User: The target is carbamate kinase, possibly a single domain of it.

Target sequence: MLEGVAAVIDKDYASSLLARALGADLLLISTAVECAYRNFGRPEQEPLRTITASEGDQLIREGHFAAGSMLPKIRASIEFVRANGGIAIITDPPNITRALRGETGTRIIPD

Starting antibody Fv, numbered sequentially along each chain: VH: EVQLVESGGGLVQPGGSLRLSCAASGFTFRAFNMNWVRQAPGKGLEWVGFIGFFKLLRTTEYSTSVKGRFTISRDNSKNTLYLQMNSLRAEDTAVYYCARSGDGGSFSFWGQGTLVTVSS VL: DIQMTQSPSSLSASVGDRVTITCRASSSVSTLHWYQQKPGKAPKLLIYDTSRLQSGVPSRFSGSGSGTDYTLTISSLQPEDFATYYCQQSRDGKATFGQGTKLEIK

In silico complex, binder last:
């Protein structure tokens, strides 16, 4: 019945459940930062671009994401991608169009 | 594992039309932006155009040299990228590559190319 | 339209040499990528986002730059590095390549 929903735009983890229930092809998580980072908060911090769901899991295990902010968003993205076979994007509002073009933002894709 | 295979090249007269195909495998085709890039014999690379992955914002962009004459499309159910070329000119003679967009708008994977020759 | 100008257009070098190729944009760009192409083959991505090494590319390749001026460096040239090199920028979904630099064995 809810077939054809192409995208859900969300700021938090709760809407991943909605995106999954609606059968969305894209989960876009709008946040305060342009992308997620490897080694966040450390001198060797660097942007994450395209990662698979499995790579995201590994980065979580290695402690790359802040527990109260980016970690829930990465988890929600992985859960969405695995459940729906869709794509998740994390970026900030000014960069949504660029992220859809692959020019910035973090994309989580199926394994 | 990632494969892009172009087909449909050949000899065509000026003013004619030709449709190229690029068959994709080894990756989730529908998740990626796609490009056509061409190279005239003995010359450098020239970007031809781009098509986005996302259905509701399926934007296309074209180089000024082909805009209005070429049309990029895709069929995600067939994992295939297309280039429709109309009003062909001698300067369109080139090897045409299909390329998958990578991070930063790079081209991370390329096909082997298909030759289009526009000649009387 | 952004024009990308590579220098030099060709050069000769020996195995073991350090080689530097430059790319200049007609206006400031935020990202620049480098490709290697051998005769009869498709291009291969080497460096993306100015300085990030593509998977499987040897560490002797490096990239740097900002604004309008960008550099590809090969720190110790190997026999398999003789090829043509291209820079590429992307902005607003449109891409532009440099004219190419042919690197030949001396």
């Amino acid at each position: 019945m809810l077939e054809g929903v192409a995208a859900v735009i969300d700021k938090d983890y709760a809407s991943s459940l909605l995106a999954r229930a609606l059968g969305a092809d894209l989960l876009l998580i709008s946040t305060a930062v342009e992308c997620a980072y490897r080694n966040f908060g450390r001198p060797e911090q660097e942007p994450l671009r395209t990662i698979t769901a499995s790579e995201g899991d590994q980065l979580i295990r290695e402690g790359h994401f802040a527990a109260g902010s980016m970690l829930p968003k990465i988890r929600a993205s992985i859960e969405f991608v695995r459940a729906n076979g869709g794509i998740a994007i994390i970026t900030d509002p000014p960069n949504i169009t660029r992220a859809l073009r692959g020019e910035t933002g973090t994309r989580i894709i199926p394994d | 594992e990632v494969q892009l295979v172009e087909s449909g090249g050949g000899l065509v007269q000026p003013g004619g039309s030709l449709r190229l195909s690029c068959a994709a495998s080894g990756f989730t085709f529908r998740a990626f932006n796609m490009n056509w890039v061409r190279q005239a014999p003995g010359k450098g690379l020239e970007w031809v155009g781009f098509i986005g992955f996302f259905k509701l914002l399926r934007t296309t962009e074209y180089s000024t040299s082909v805009k209005g004459r070429f049309t990029i499309s895709r069929d995600n159910s067939k994992n295939t990228l297309y280039l429709q070329m109309n009003s062909l000119r001698a300067e369109d003679t080139a090897v045409y590559y299909c390329a998958r967009s990578g991070d930063g708008g790079s081209f991370s994977f390329w096909g082997q190319g298909t030759l289009v020759t526009v000649s009387s | 339209d952004i024009q990308m100008t590579q220098s030099p257009s060709s050069l000769s070098a020996s195995v073991g040499d350090r080689v530097t190729i430059t790319c200049r944009a007609s206006s400031s760009v935020s990202t620049l990528h480098w490709y290697q192409q051998k005769p009869g083959k498709a291009p291969k991505l080497l460096i993306y986002d100015t300085s990030r090494l593509q998977s499987g590319v040897p560490s002797r390749f490096s990239g740097s730059g900002s604004g309008t001026d960008y550099t590809l460096t090969i720190s110790s040239l190997q026999p398999e590095d003789f090829a043509t090199y291209y820079c590429q920028q992307s902005r607003d979904g449109k891409a532009t390549f440099g004219q190419g630099t042919k690197l030949e064995i001396k």

Reply: Every structure and binding outcome here is predicted by computation rather than measured.

User: What does light D92N, in CDR-L3, do?

Reply: Predicted affinity is essentially unchanged, so the starting design remains the incumbent. Light D92 forms a salt bridge with the target's R101, whereas the neutral asparagine only grazes target R101 and E103. Heavy F53 also picks up contact with target I87. The salt bridge appears dispensable in this setting.

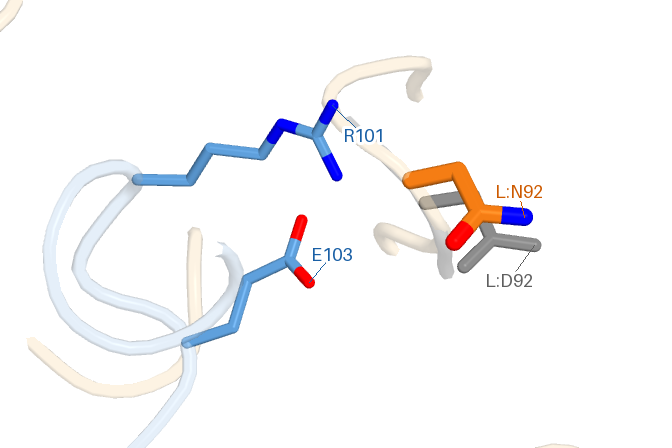
Light D92N beside R101 and E103, with the old side chain gray, the new one orange and target residues blue. The close-ups each come from a single predicted structure, whose polar contacts are dashed; the text counts only contacts that most of the models share.

User: What about heavy F54S together with light S30H?

Reply: The pair is expected to help, and this mutant becomes the incumbent. In CDR-H2, heavy F54 lies against target A6, A7, L26 and L100, while the small serine just brushes L26. Neighboring heavy F53 trades target L100 for I87. In CDR-L1, light H30 rests against the target's helical R98, which the serine hardly reached. The gain could come from that contact, from CDR-H2 resettling, or from both, since the edits arrive together.

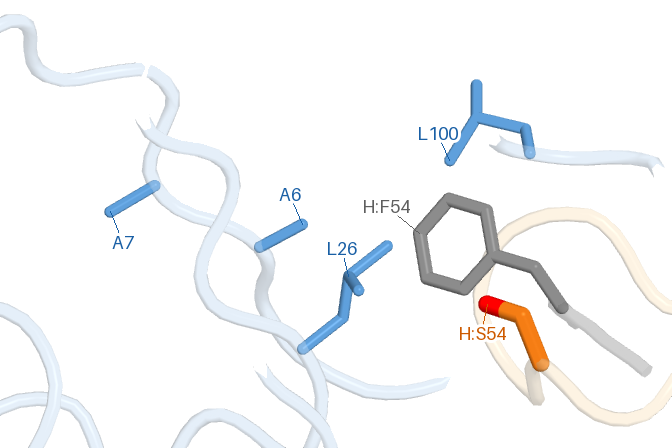
Heavy F54S with target A6, A7, L26 and L100.

User: How does light T31N fare?

Reply: Predicted binding is about as strong as before, and the edit is not kept. This CDR-L1 threonine has no consistent target contact. Asparagine hydrogen-bonds to target R98, and heavy G104 gains a backbone bond with target G102, yet neither brings an evident benefit.

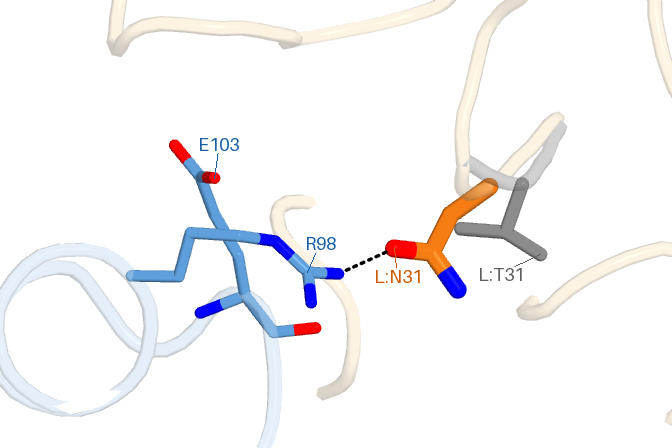
Light T31N near target R98 and E103.

User: And heavy N33D, in CDR-H1?

Reply: Predicted affinity increases, giving a new incumbent. The asparagine hydrogen-bonds to the backbone of target R101, whereas aspartate forms a salt bridge with target R107. A negative charge plausibly suits a spot within reach of these arginines. Heavy F53 also settles against R107, and heavy G104 bonds backbone to backbone with target G102. Meanwhile, heavy A31 loses its backbone bond to R107 and heavy K55 leaves target E3.

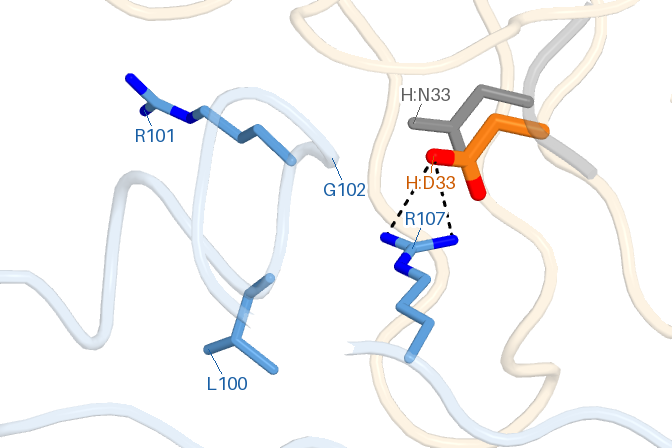
Heavy N33D among target L100, R101, G102 and R107.

User: What happens with heavy F53Y?

Reply: It is expected to hurt, so phenylalanine stays. Both rings sit against L26, I87 and R107 on the target's strands, so the contacts don't explain the loss. One possibility is that the added hydroxyl is poorly accommodated on this largely nonpolar patch.

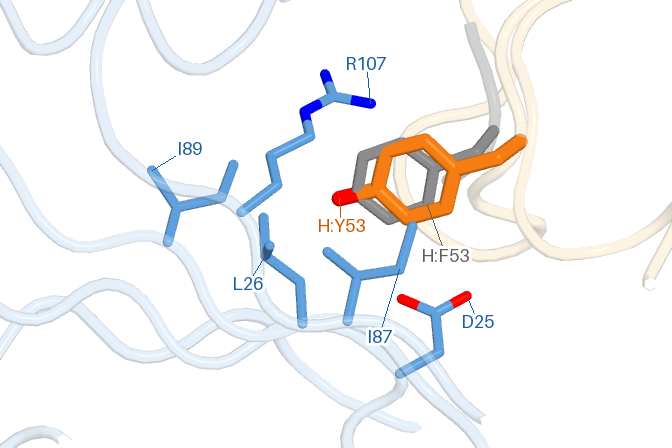
Heavy F53Y with target D25, L26, I87, I89 and R107.

User: Suppose heavy D103K is combined with light G93Y.

Reply: Predicted binding is far weaker, and both edits are dropped. In the incumbent, heavy D103 in CDR-H3 lies against target R49 and hydrogen-bonds to the side chain and backbone of target T50. The backbone of light G93, in CDR-L3, bonds to target E103. The mutant has no reliably predicted placement, so its contacts are unknown. Lysine might be repelled by R49, or tyrosine might crowd the glycine's site, but neither can be singled out.

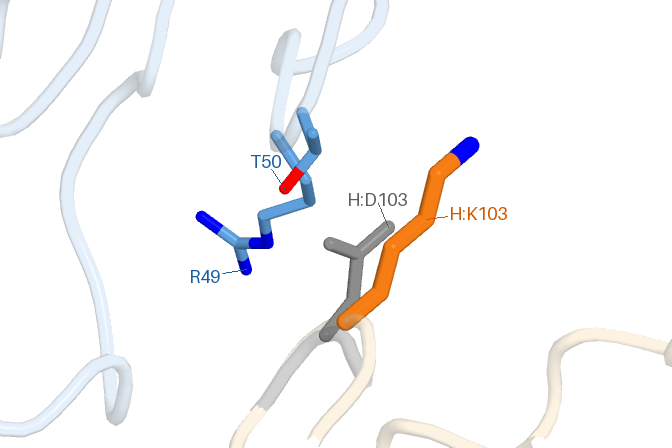
Heavy D103K, overlaid on the earlier design's pose, beside target R49 and T50.

User: What is the effect of heavy L56V?

Reply: There is little change in predicted affinity, and the incumbent stands. This CDR-H2 leucine contacts target A6 and A7, while the shorter valine lies along target G4, V5 and A6. Heavy R30 also stops resting against target G85. The target's N-terminal stretch seems to accept either aliphatic side chain.

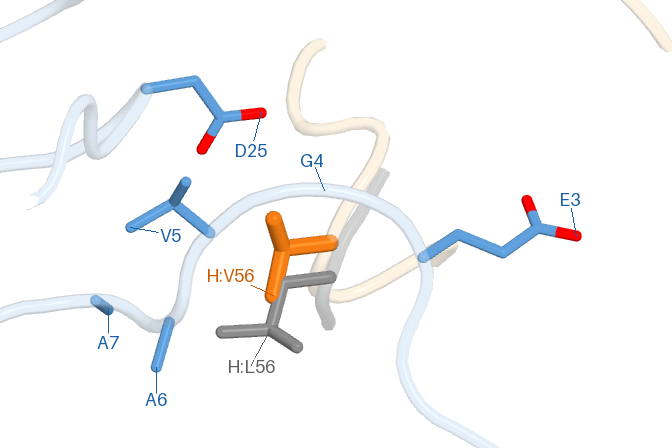
Heavy L56V with target E3 through A7 and D25.

User: How about heavy A31Y, in CDR-H1?

Reply: This edit is expected to reduce affinity and is not carried forward. Alanine fits against target I87 and I109. Tyrosine keeps I87, reaches target G85 and P110, and hydrogen-bonds to the G85 backbone, but gives up I109. Heavy R30 also loses its packing against G85, and heavy F53 loses target L26. The large ring probably makes its contacts at its neighbors' expense.

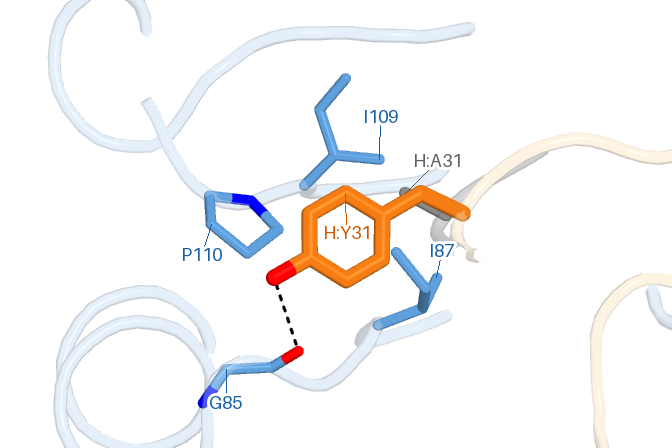
Heavy A31Y with target G85, I87, I109 and P110.

User: What comes of heavy K55Y, in CDR-H2?

Reply: Predicted affinity decreases, so lysine is retained. Either residue bonds to target D25 through its own backbone, and heavy L56 gains contact with target G4, so the contacts give no clear reason. Removing a positive charge near the target's acidic E3 and D25 may play a part.

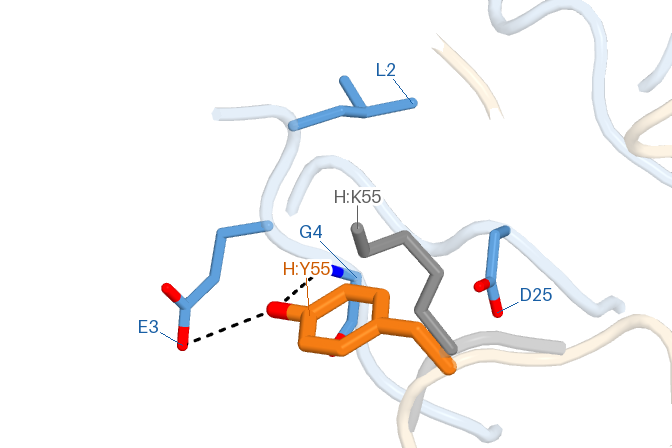
Heavy K55Y near target L2, E3, G4 and D25.

User: What does light D92N do on the current incumbent?

Reply: Here predicted binding is stronger, and the mutant takes over as incumbent. In this background light D92 has no salt bridge, only a bond from its backbone to target R101. With asparagine, the backbone bonds to target E103 instead. Shedding an unpaired negative charge near a glutamate may be the advantage. The same edit makes no real difference on the starting design, so its value appears to depend on the surrounding residues.

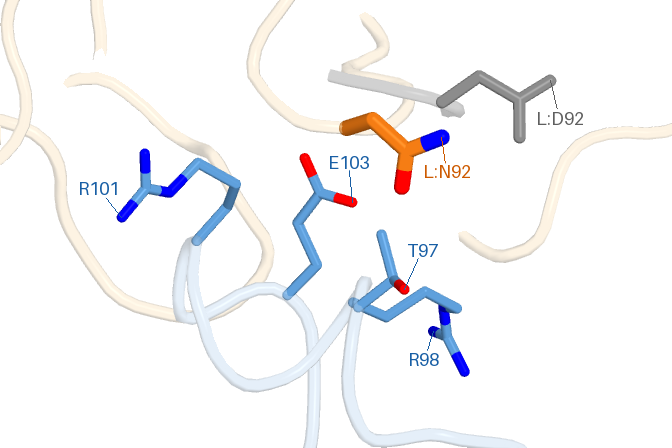
Light D92N with target T97, R98, R101 and E103.

User: And if the edit is heavy F53L?

Reply: That is expected to hurt badly, and the incumbent is unchanged. Phenylalanine covers target L26, I87 and R107, but leucine only skims I87 and R107. Heavy K55 also loses its backbone bond to target D25. Taken with the tyrosine mutant, this suggests that the site wants a broad aromatic ring without a polar tip.

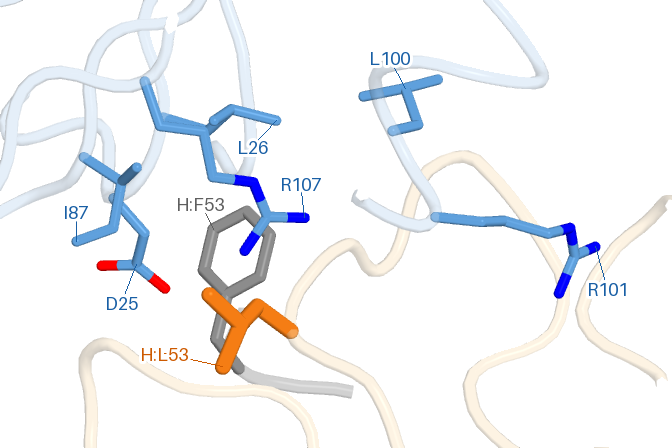
Heavy F53L with target D25, L26, I87, L100, R101 and R107.

User: What about heavy G104L, in CDR-H3?

Reply: It is expected neither to help nor to hurt appreciably, so glycine stays. The backbone bond with target G102 survives, the leucine leans on target R49, and heavy F53 gains target I89. However, light D49 loses its salt bridge with R49, so the gains and the loss may cancel.

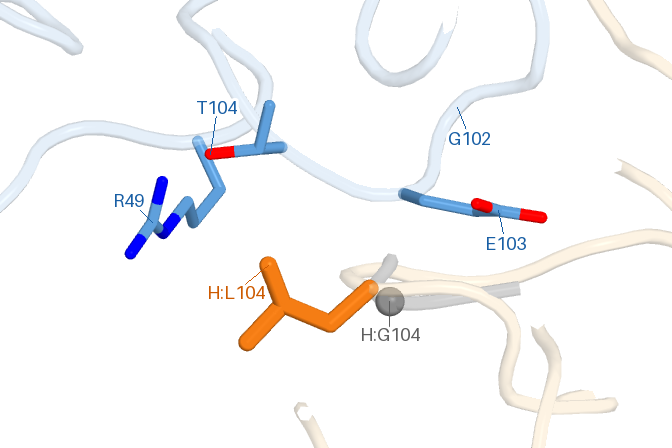
Heavy G104L with target R49, G102, E103 and T104.

User: How does light D49Y, in CDR-L2, turn out?

Reply: Predicted affinity decreases sharply, and the edit is discarded. The aspartate forms a salt bridge with the target's R49. Tyrosine lies against that arginine and hydrogen-bonds to it, but carries no charge. Charge pairing seems to matter here, though the leucine at heavy 104 loses the same bridge at no net cost, so the ring's bulk may also be responsible.

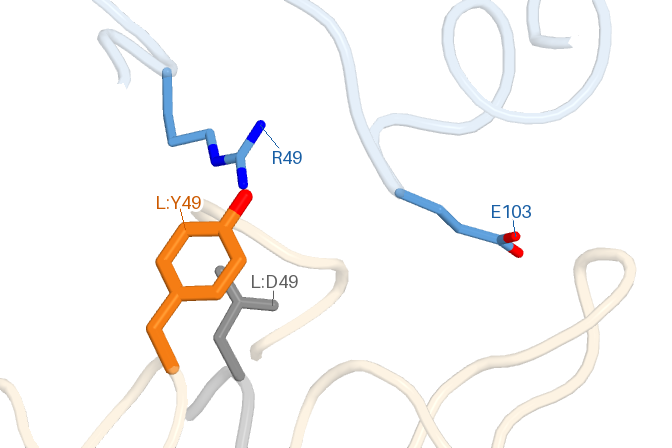
Light D49Y beside target R49 and E103.

User: What do heavy F32H and heavy D33N do together?

Reply: They are expected to reduce affinity greatly, and neither is kept. Heavy F32 rests on target I109, while the smaller, more polar histidine makes only glancing contact with target R107 and I109. Heavy D33, which in this incumbent pairs with target R101, gives way to an asparagine bonded to that residue's backbone. Heavy A31 regains its backbone bond to R107. The earlier gain from heavy N33D suggests that reversing it contributes, but each edit's share is unknown.

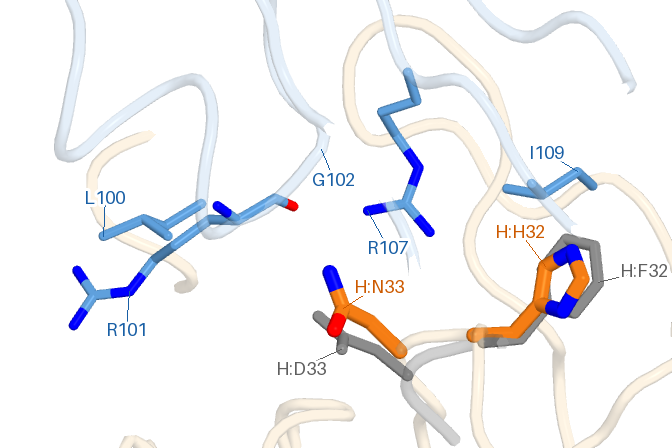
Heavy D33N and F32H with target L100, R101, G102, R107 and I109.

User: What happens with heavy S101Q, in CDR-H3?

Reply: Predicted binding stays about level, and the incumbent holds. Serine makes no lasting contact with the target. The longer glutamine hydrogen-bonds to the backbone of target R101, and heavy T59 comes against that arginine too. The new bond may only repay the cost of immobilizing a flexible side chain.

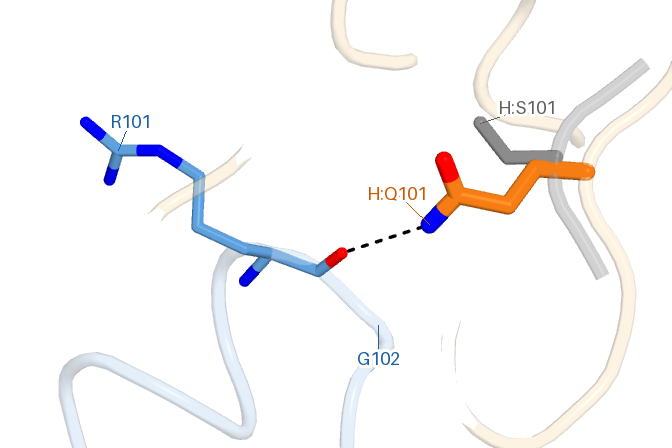
Heavy S101Q near target R101 and G102.

User: And light S90H, in CDR-L3?

Reply: Predicted binding is weaker, so serine remains. It scarcely reaches target E103, whereas histidine presses against that glutamate and hydrogen-bonds to it. But heavy F50 loses its contact with target R101, which suggests that the bulkier residue disturbs a more useful interaction nearby.

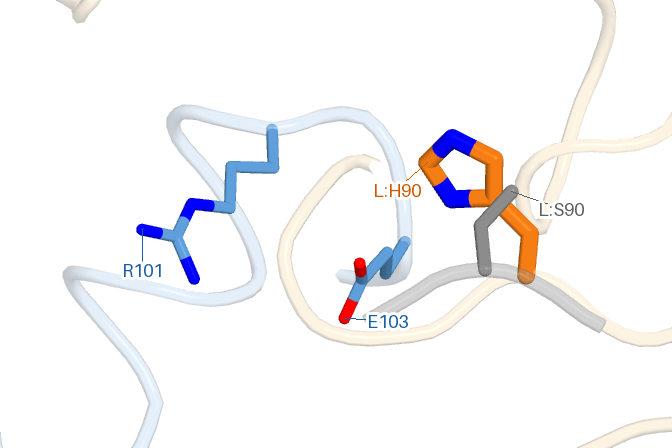
Light S90H beside target R101 and E103.

User: What about heavy G52L with heavy S54N, both in CDR-H2?

Reply: Predicted affinity decreases steeply, and the pair is rejected. Leucine lies against target R101, which glycine only grazes, while heavy F50 loses that contact. Heavy S54 hydrogen-bonds to target D25 in the incumbent, but asparagine instead contacts target L26 and bonds to the backbone of target L100. Heavy K55 loses its bond to D25 too, and heavy L56 moves from target V5 to A7, L26 and L100. The loop appears to shift away from D25, though either edit could be the cause.

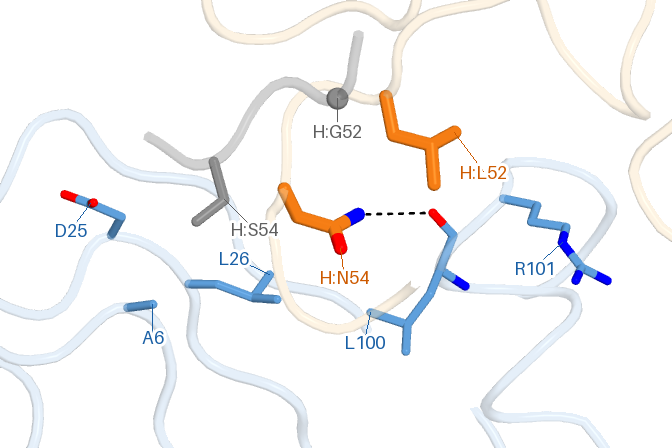
Heavy S54N and G52L with target A6, D25, L26, L100 and R101.

User: What does heavy L56W do?

Reply: Predicted affinity hardly moves, and leucine is kept. It lies along target V5, A6 and D25, with a backbone bond to D25. Tryptophan contacts target E3, G4 and D25 without that bond. As valine is also tolerated, this position seems to accept nonpolar side chains of quite different sizes.

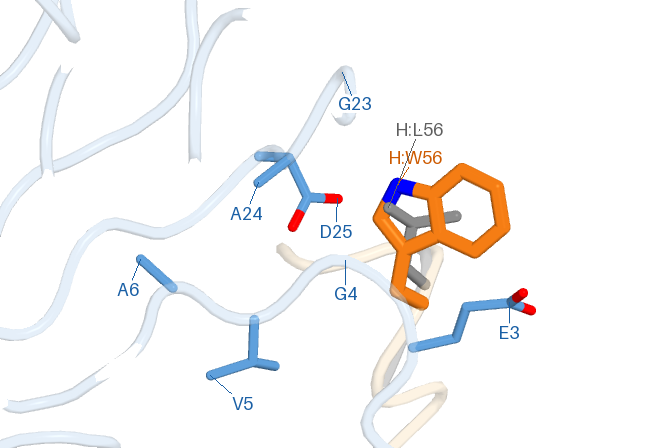
Heavy L56W with target E3 through A6 and G23 through D25.

User: Which design is best overall, and what does this target want?

Reply: The best design carries heavy N33D and F54S with light S30H and D92N. Its predicted binding is far stronger than the starting design's, and its interface is modelled with confidence.

Its sequence is: VH: EVQLVESGGGLVQPGGSLRLSCAASGFTFRAFDMNWVRQAPGKGLEWVGFIGFSKLLRTTEYSTSVKGRFTISRDNSKNTLYLQMNSLRAEDTAVYYCARSGDGGSFSFWGQGTLVTVSS VL: DIQMTQSPSSLSASVGDRVTITCRASSSVHTLHWYQQKPGKAPKLLIYDTSRLQSGVPSRFSGSGSGTDYTLTISSLQPEDFATYYCQQSRNGKATFGQGTKLEIK

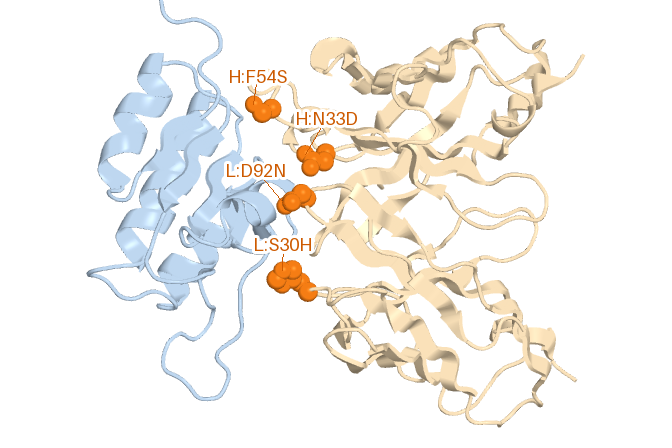
The whole final complex, with the target pale blue, the binder pale orange and side chains that differ from the start as orange spheres.

Reply: The predictions favor a close nonpolar fit on the target's strands: phenylalanine at heavy 53 over L26, I87 and R107, a small alanine at heavy 31 against I87 and I109, and probably phenylalanine at heavy 32. They also favor acidic partners for the target's arginines, with heavy D33 near R101 and R107, and light D49 at R49. Heavy D103, beside target R49 and T50, looks worth keeping, although it is changed only in a pair.

Near target D25, the preferred CDR-H2 has glycine at heavy 52, serine at 54 and lysine at 55, while heavy 56 is permissive. Light 92 does better as a neutral asparagine near target E103 once the other retained edits are present. Light H30 against target R98 shares its credit with heavy S54.

The predictions argue against tyrosine or leucine at heavy 53, tyrosine at heavy 55 or light 49, and bulk at heavy 31 or light 90. An added hydrogen bond alone is a poor guide, especially when the new side chain costs a neighbor its contact.